The starting design was a nanobody directed at an NlpC/P60 domain-containing protein from Gemmatimonadota. Its CDRs and part of its framework lay against a surface made mostly of loops. All structures here were computed, and every verdict on binding came from a predicted score for the interface, not from a measurement.

Target sequence: MWGGTQDNGFDCSGLIQYAYGQHGIRLPRMSRDQAHAGAEVTPVADALRPGDILLFSARPGAGVTHVGLYVGELKFIHSSNRGVKLSRLDPADPEGAYWLDRWVGARRVIP

Starting nanobody: DVQLVESGGGLVQPGGSLRLSCAASESSYFRGIMAWYRQGPGEQRELVAVINRGDRTHYADSVKGRFTISRDNAKNMVYLLMSNLRPEDTAVYYCNRNGLPPWGQGTQVTVSS

Predicted structure:
Amino acid sequence: MWGGTQDNGFDCSGLIQYAYGQHGIRLPRMSRDQAHAGAEVTPVADALRPGDILLFSARPGAGVTHVGLYVGELKFIHSSNRGVKLSRLDPADPEGAYWLDRWVGARRVIP
Amino acid sequence: DVQLVESGGGLVQPGGSLRLSCAASESSYFRGIMAWYRQGPGEQRELVAVINRGDRTHYADSVKGRFTISRDNAKNMVYLLMSNLRPEDTAVYYCNRNGLPPWGQGTQVTVSS
Repeated sequence: MWGGTQDNGFDCSGLIQYAYGQHGIRLPRMSRDQAHAGAEVTPVADALRPGDILLFSARPGAGVTHVGLYVGELKFIHSSNRGVKLSRLDPADPEGAYWLDRWVGARRVIP
Repeated sequence: DVQLVESGGGLVQPGGSLRLSCAASESSYFRGIMAWYRQGPGEQRELVAVINRGDRTHYADSVKGRFTISRDNAKNMVYLLMSNLRPEDTAVYYCNRNGLPPWGQGTQVTVSS
């Protein structure tokens, strides 16, 4: 695929593991295990810092099924079925509302 | 547009209790993370309590053991049970989703002898 995000080797937890691995920090491979990495961060916008791992759940009771890497300014990167994507925690945006409905926690690996 | 309506505030003596309620105009709005904030006179709005989608809770240190956040997803209601109230709990209380707009009018809680 020309010019688009082409990231055939990454899912969302793999992207986070890779990014932190580049800085010498080993994280679990699976999103459900990343859900317990580091320190718990209260999942409200004003508590987030760049580098925090956002935890999402597709449906009630499903546990953590998707993760993202917070990059500041209510933005996060994550892996979609089309590759790495930048999304926003913006309730006025339909995609942002979708992720806010599914946001269940956050973790901070780098103090 | 989603509208948030807080209620249940009032004047109460120190040591007393109140239960605040929060309703939203959109039924799915409360499926995510809900929070209570408060703002005292001349102060910045501060986080008081959080309930996440799995009903895990978090509290500001100043209210731990005294306040309880809960929700009833069938009624689309979020509550804050406040007990052993102190004068420093005097504030306008707001319910909110994730600390993001929109914000309601809030409900005034005054703790005074």

Numbering runs sequentially along each chain, not by an antibody scheme. Residues belong to the binder unless attributed to the target.

In CDR3, Asn98 paired backbone to backbone with target Ala45, Leu100 rested on a hydrophobic patch around target Leu74, and Arg97 formed a salt bridge with target Asp101. In CDR2, Arg53 reached toward that same aspartate, while Arg56 paired with target Glu40. Ile33 of CDR1 lay against target Pro43 and Trp103. From the framework, Leu47 joined CDR2's Val50 over target Thr42 and Val44, and Tyr37 hydrogen-bonded to target Asp46. Each variant was compared with the reference, the best design so far, initially this one.

The first variant carried p.Asn98Phe. Besides pairing with target Ala45, the asparagine had hydrogen-bonded to the backbone of target Pro43 and touched target Leu100 and Trp103. The short version: likely worse binding. Phenylalanine reached further, to target Leu48, Leu74 and Leu89, but the bond to target Pro43 disappeared, as did Tyr37's to target Asp46. The ring may have been too bulky to let its neighbors settle.

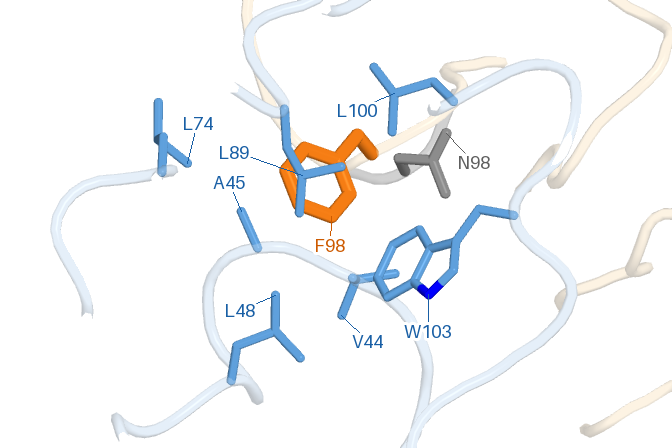
The edit p.Asn98Phe among target Ala45, Leu74 and Trp103, with the old side chain gray, the new one orange and target residues blue. Each close-up shows one of several predicted models, with close polar atoms joined by dashes; only those that persist from model to model count as bonds in the text.

Next came p.Ile33Gly, p.Arg97His and p.Leu100Gly, replacing the side chains that met target Trp103, Asp101 and Leu74, respectively. Basically, these edits pushed predicted binding far downward. No reliable pose emerged. Stripping hydrophobic anchors and a salt bridge together probably left too little to hold the complex.

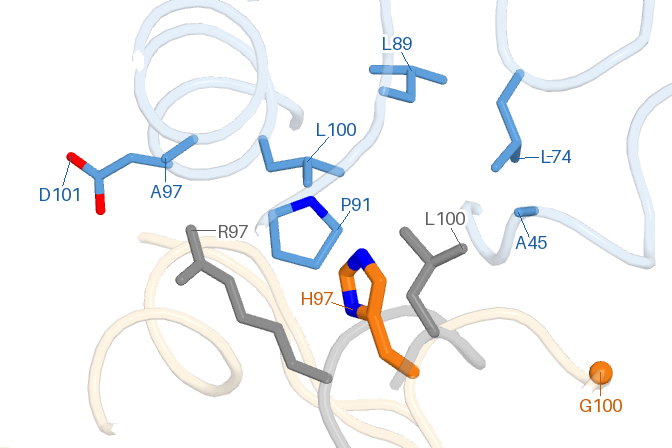
The edits p.Arg97His and p.Leu100Gly near target Leu74, Pro91 and Asp101.

Another variant combined p.Gly32His, p.Arg97Leu and p.Leu100Glu. Gly32 had only grazed target Leu100 and Asp101; the other residues supplied CDR3's salt bridge and hydrophobic packing. The predicted consequence for complex formation was a large loss, and the binder could not be placed confidently. A carboxylate on a nonpolar patch was a plausible cause, though not an isolated one.

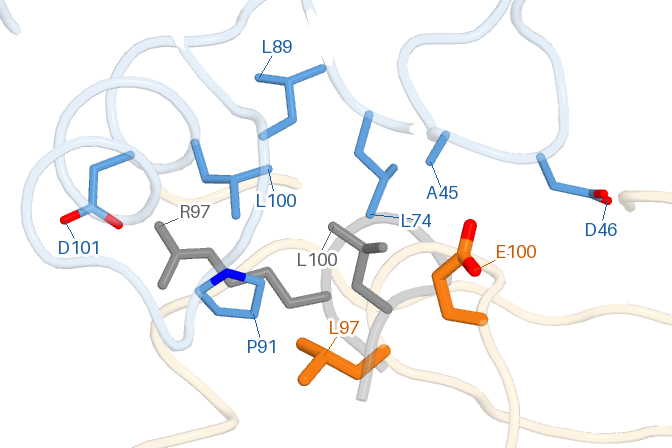
The edits p.Leu100Glu and p.Arg97Leu near target Ala45, Leu74 and Asp101.

The edits p.Gly32Trp, p.Arg56Asn and p.Asn98Thr changed that marginal glycine, the partner of target Glu40, and the residue beside target Ala45. Their computed effect on binding was strongly detrimental. Without a trustworthy pose, the cause stayed open; the missing charge pair and a branched side chain at 98 were both candidates.

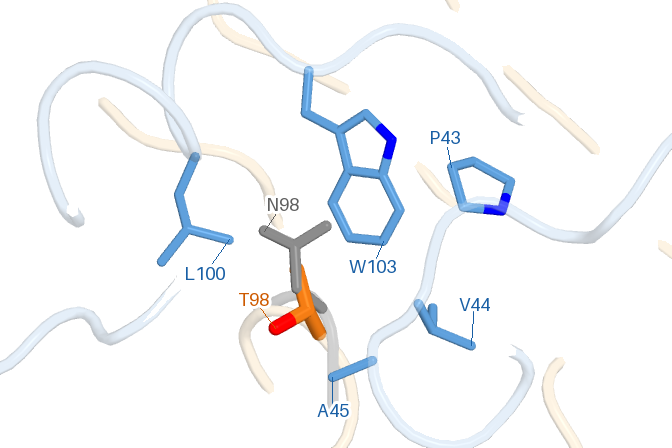
The edit p.Asn98Thr beside target Pro43, Ala45 and Trp103.

The set p.Arg56Gly, p.Asn98Asp and p.Pro101Gly revisited the contacts with target Glu40 and Ala45 and replaced a proline that brushed target Pro91. Given these edits, predicted binding dropped. Gly56 made no lasting contact, and Asp98 touched target Val44 and Trp103 without the earlier backbone bonds. Tyr37 also lost target Asp46. These polar losses probably added up.

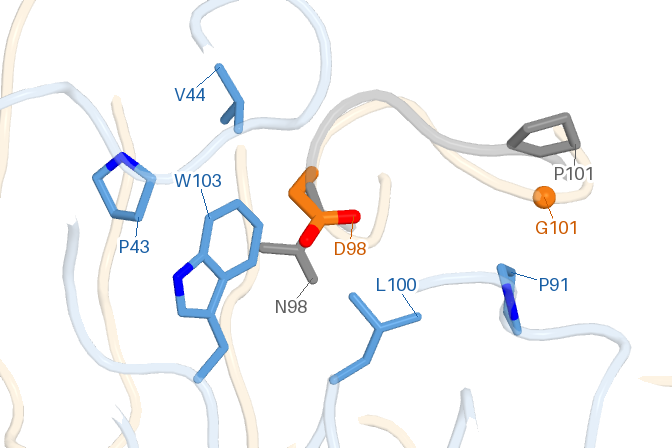
The edits p.Asn98Asp and p.Pro101Gly near target Val44, Pro91 and Trp103.

Aromatic rings entered with p.His58Tyr, p.Arg97Phe and p.Leu100Tyr. His58 had hydrogen-bonded to target Thr42, Arg97 had paired with target Asp101, and Leu100 had covered the hydrophobic patch. With these edits, recognition was expected to continue about unaltered, so the reference stayed. Tyr58 bonded to target Glu40 and lay over target Thr42 and Pro43. Phe97 gave up the salt bridge, and Tyr100 retained only target Leu74 and Pro91. Gains and losses may have cancelled.

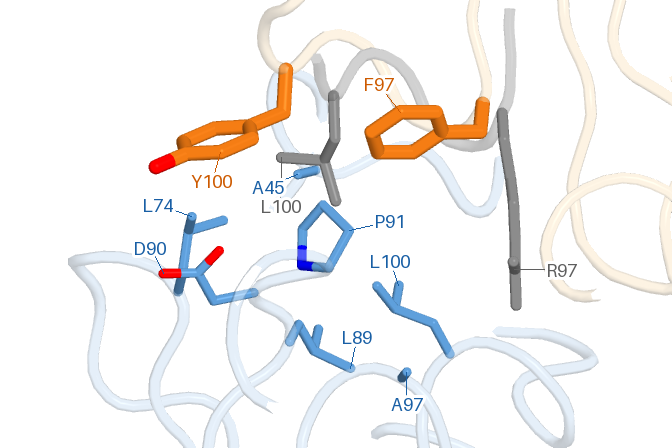
The edits p.Leu100Tyr and p.Arg97Phe near target Leu74, Pro91 and Leu100.

In the variant with p.Ser28Asn, p.Ile33Gln and p.Leu100Val, the old serine had no stable contact, whereas the isoleucine and leucine packed against target Trp103 and the Leu74 patch. In short, binding was likely worse. Gln33 kept its packing and added a bond to the backbone of target Pro43, but Val100 no longer reached target Ala45 or Leu100, and Tyr37 lost its bond. Valine was perhaps too short.

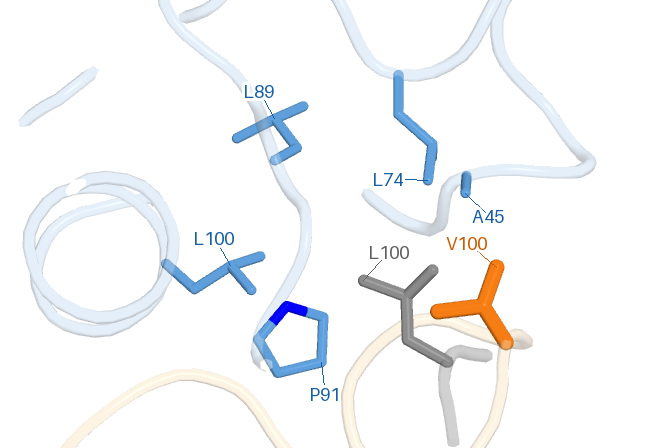
The edit p.Leu100Val near target Ala45, Leu74 and Leu100.

Then came p.Arg53Thr, p.Asn98Ala and p.Gly99Ser. Arg53 had bonded to the backbones of target Ser57 and Asp101, Asn98 to those of target Pro43 and Ala45, and Gly99 had skimmed target Val44. Together the edits pushed predicted binding upward, and this variant became the reference. Thr53 bonded to the backbone of target Trp103. Ala98 kept the pairing with target Ala45 and the packing on target Trp103. Ser99 bonded to target Asp46, while Tyr37 ceased to. Smaller residues at 53 and 98 may have eased the fit, but neither was tested alone.

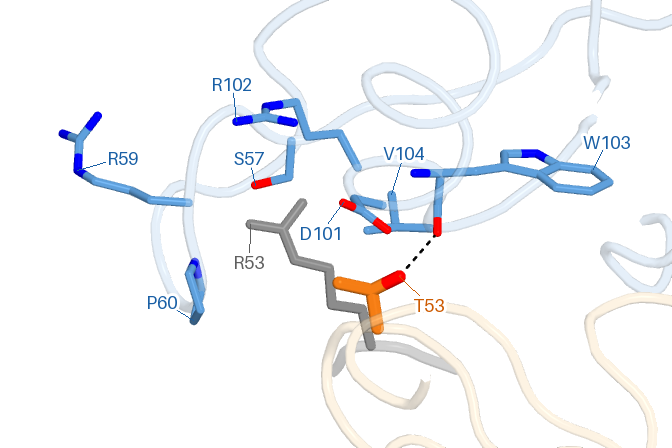
The edit p.Arg53Thr near target Ser57, Asp101, Trp103 and Val104.

On this new reference, p.Ala98Gly removed the methyl group lying against target Trp103. The modelled consequence for complex formation was a loss. The backbone pairing survived, but the tryptophan contact did not. That packing, and perhaps alanine's stiffer backbone, apparently mattered.

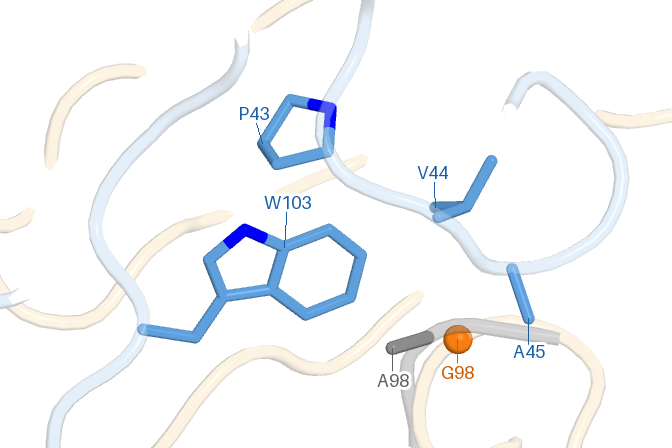
The edit p.Ala98Gly beside target Ala45 and Trp103.

The edit p.Ser99Gly reverted the serine that touched target Ala45 and bonded to target Asp46. Its predicted effect on binding was favorable, making this the reference, with Thr53 and Ala98 carried forward. Tyr37 regained target Asp46 and Leu47 packed on target Val44, although Thr53 lost its hydrogen bond. Serine had probably competed with the framework tyrosine for the aspartate.

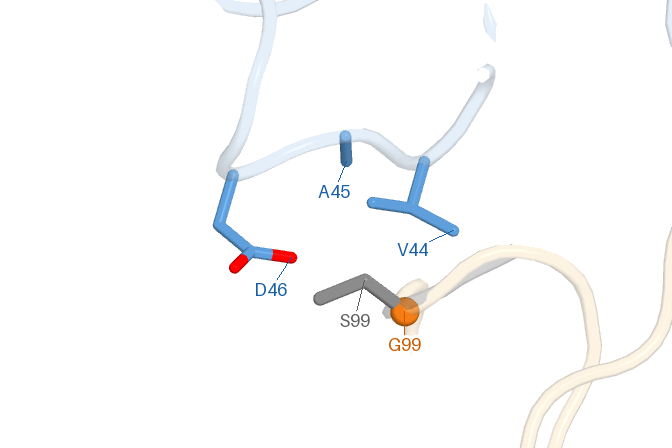
The edit p.Ser99Gly beside target Val44, Ala45 and Asp46.

With p.His58Asn, a histidine that now merely rested on target Thr42 was exchanged. Predicted binding stayed about level, and the reference was kept. Asn58 made no persistent contact, while Asn52 picked up target Val104. The histidine had seemingly contributed little.

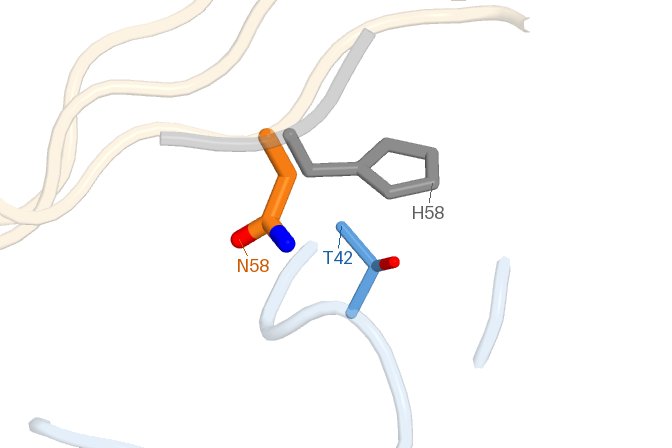
The edit p.His58Asn beside target Thr42.

The edit p.Leu100Phe enlarged the residue lying on target Ala45, Leu74, Pro91 and Leu100. With it, recognition was expected to deteriorate. Phenylalanine kept all those neighbors and added target Leu89, so the contacts did not explain the decline. A rigid ring may fit less comfortably than leucine.

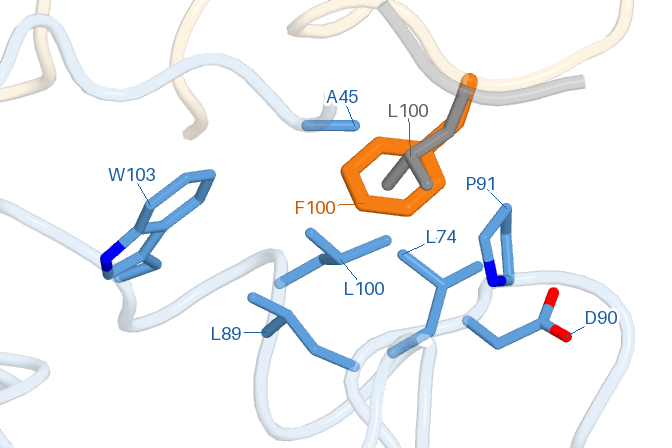
The edit p.Leu100Phe among target Ala45, Leu74, Leu89 and Pro91.

The combination p.Gly32Trp, p.Gly54Asn and p.His58Tyr replaced a glycine grazing target Leu100, another with no regular partner, and the histidine on target Thr42. The short version: likely better binding, and all three edits passed into the reference. Trp32 only brushed target Asp101, but Asn54 bonded to the backbone of target Gly61, and Tyr58 bonded to target Glu40 while covering target Thr42 and Pro43. Leu100 lost target Pro91. The CDR2 additions were the likelier source of the gain, though neither was isolated.

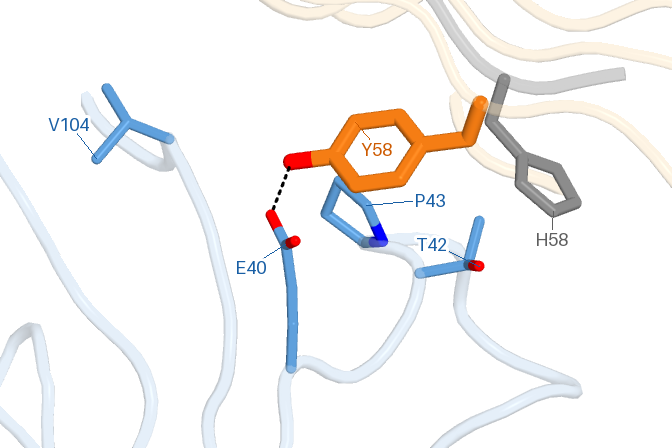
The edit p.His58Tyr beside target Glu40, Thr42 and Pro43.

The edits p.Arg31Thr, p.Thr53Asn and p.Tyr58Arg changed two residues in glancing contact with target Pro60 and Asp101, plus the tyrosine bonded to target Glu40. Basically, they pushed computed binding downward. Thr31 remained peripheral, and Asn53 bonded to the backbone of target Asp101. Arg58 formed a salt bridge with target Glu40 but left target Thr42 and Pro43. Charge pairing probably could not replace the ring's packing.

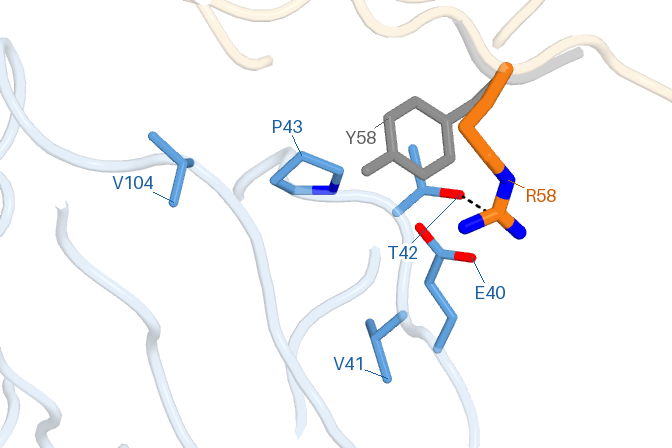
The edit p.Tyr58Arg beside target Glu40, Thr42 and Pro43.

In the variant with p.Asn52Thr, p.Arg56Ser and p.Tyr58Leu, the old asparagine had bonded to the backbone of target Val104, and the other two had held target Glu40. The expected consequence for the complex was a loss. Thr52 just grazed target Pro43, Ser56 had no firm partner, and Leu58 kept only target Thr42. Asn54 also released target Gly61. Dismantling CDR2's polar network was the likely reason.

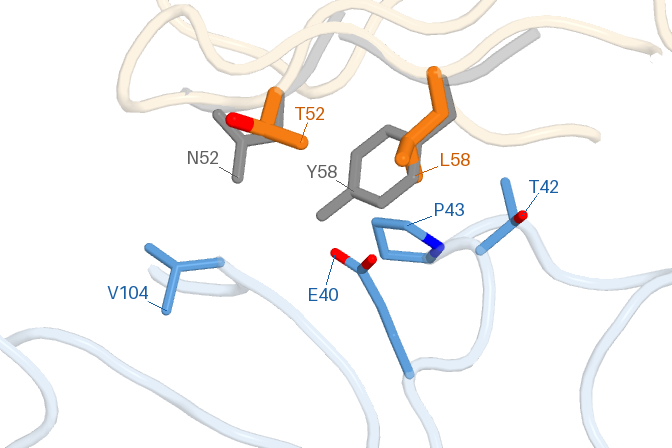
The edits p.Tyr58Leu and p.Asn52Thr near target Glu40, Thr42 and Val104.

The set p.Asn54Gly, p.Tyr58His and p.Ala98Gly altered residues contacting target Gly61, Glu40 and Trp103, respectively. Its predicted effect on binding was strongly detrimental. Gly54 lost its bond, His58 kept the packing but not the bond to target Glu40, and Gly98 again missed target Trp103. The CDR2 losses probably compounded the penalty seen earlier for Gly98 alone.

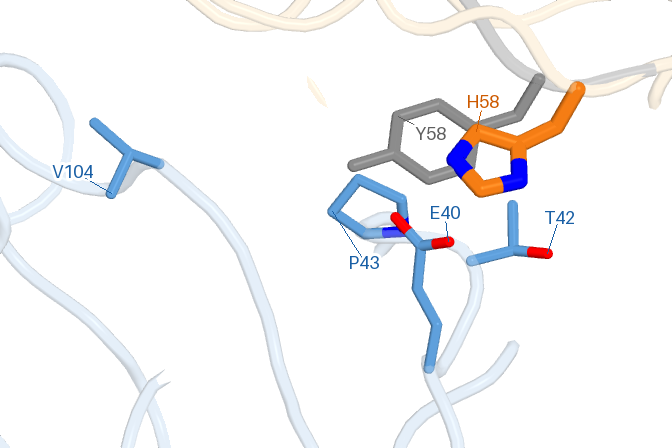
The edit p.Tyr58His beside target Glu40, Thr42 and Pro43.

The best design overall therefore carried p.Gly32Trp, p.Arg53Thr, p.Gly54Asn, p.His58Tyr and p.Asn98Ala. It was predicted to bind far better than the start, with a confidently modelled interface.

Final nanobody: DVQLVESGGGLVQPGGSLRLSCAASESSYFRWIMAWYRQGPGEQRELVAVINTNDRTYYADSVKGRFTISRDNAKNMVYLLMSNLRPEDTAVYYCNRAGLPPWGQGTQVTVSS

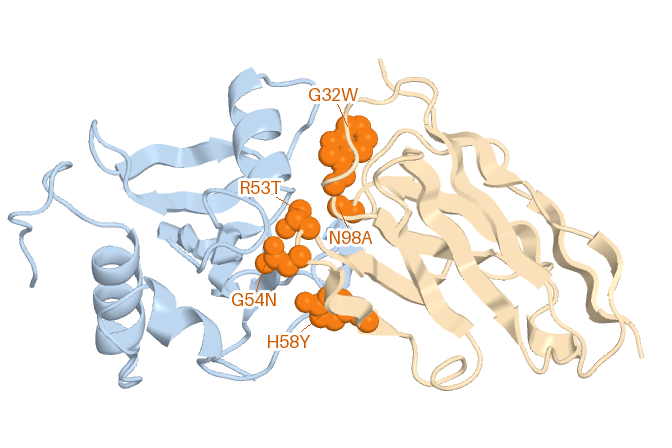
The whole final complex, with the target pale blue, the binder pale orange and side chains that differ from the start as orange spheres.

In CDR3, the predictions favored a small residue at 98: alanine packed on target Trp103 while its backbone paired with target Ala45. They preferred glycine at 99, leaving target Asp46 to Tyr37, and leucine at 100 for the patch around target Leu74. Ile33, Leu47 and Val50 supplied further nonpolar packing, and Arg97 paired with target Asp101, although its necessity was never isolated.

In CDR2, on evidence mostly from combined edits, they favored Arg56 and Tyr58 around target Glu40, a compact threonine at 53, and asparagines at 52 and 54 bonding to the backbones of target Val104 and Gly61. They argued against phenylalanine at 98 or 100, glycine at 98, serine at 99, and removing several anchors at once.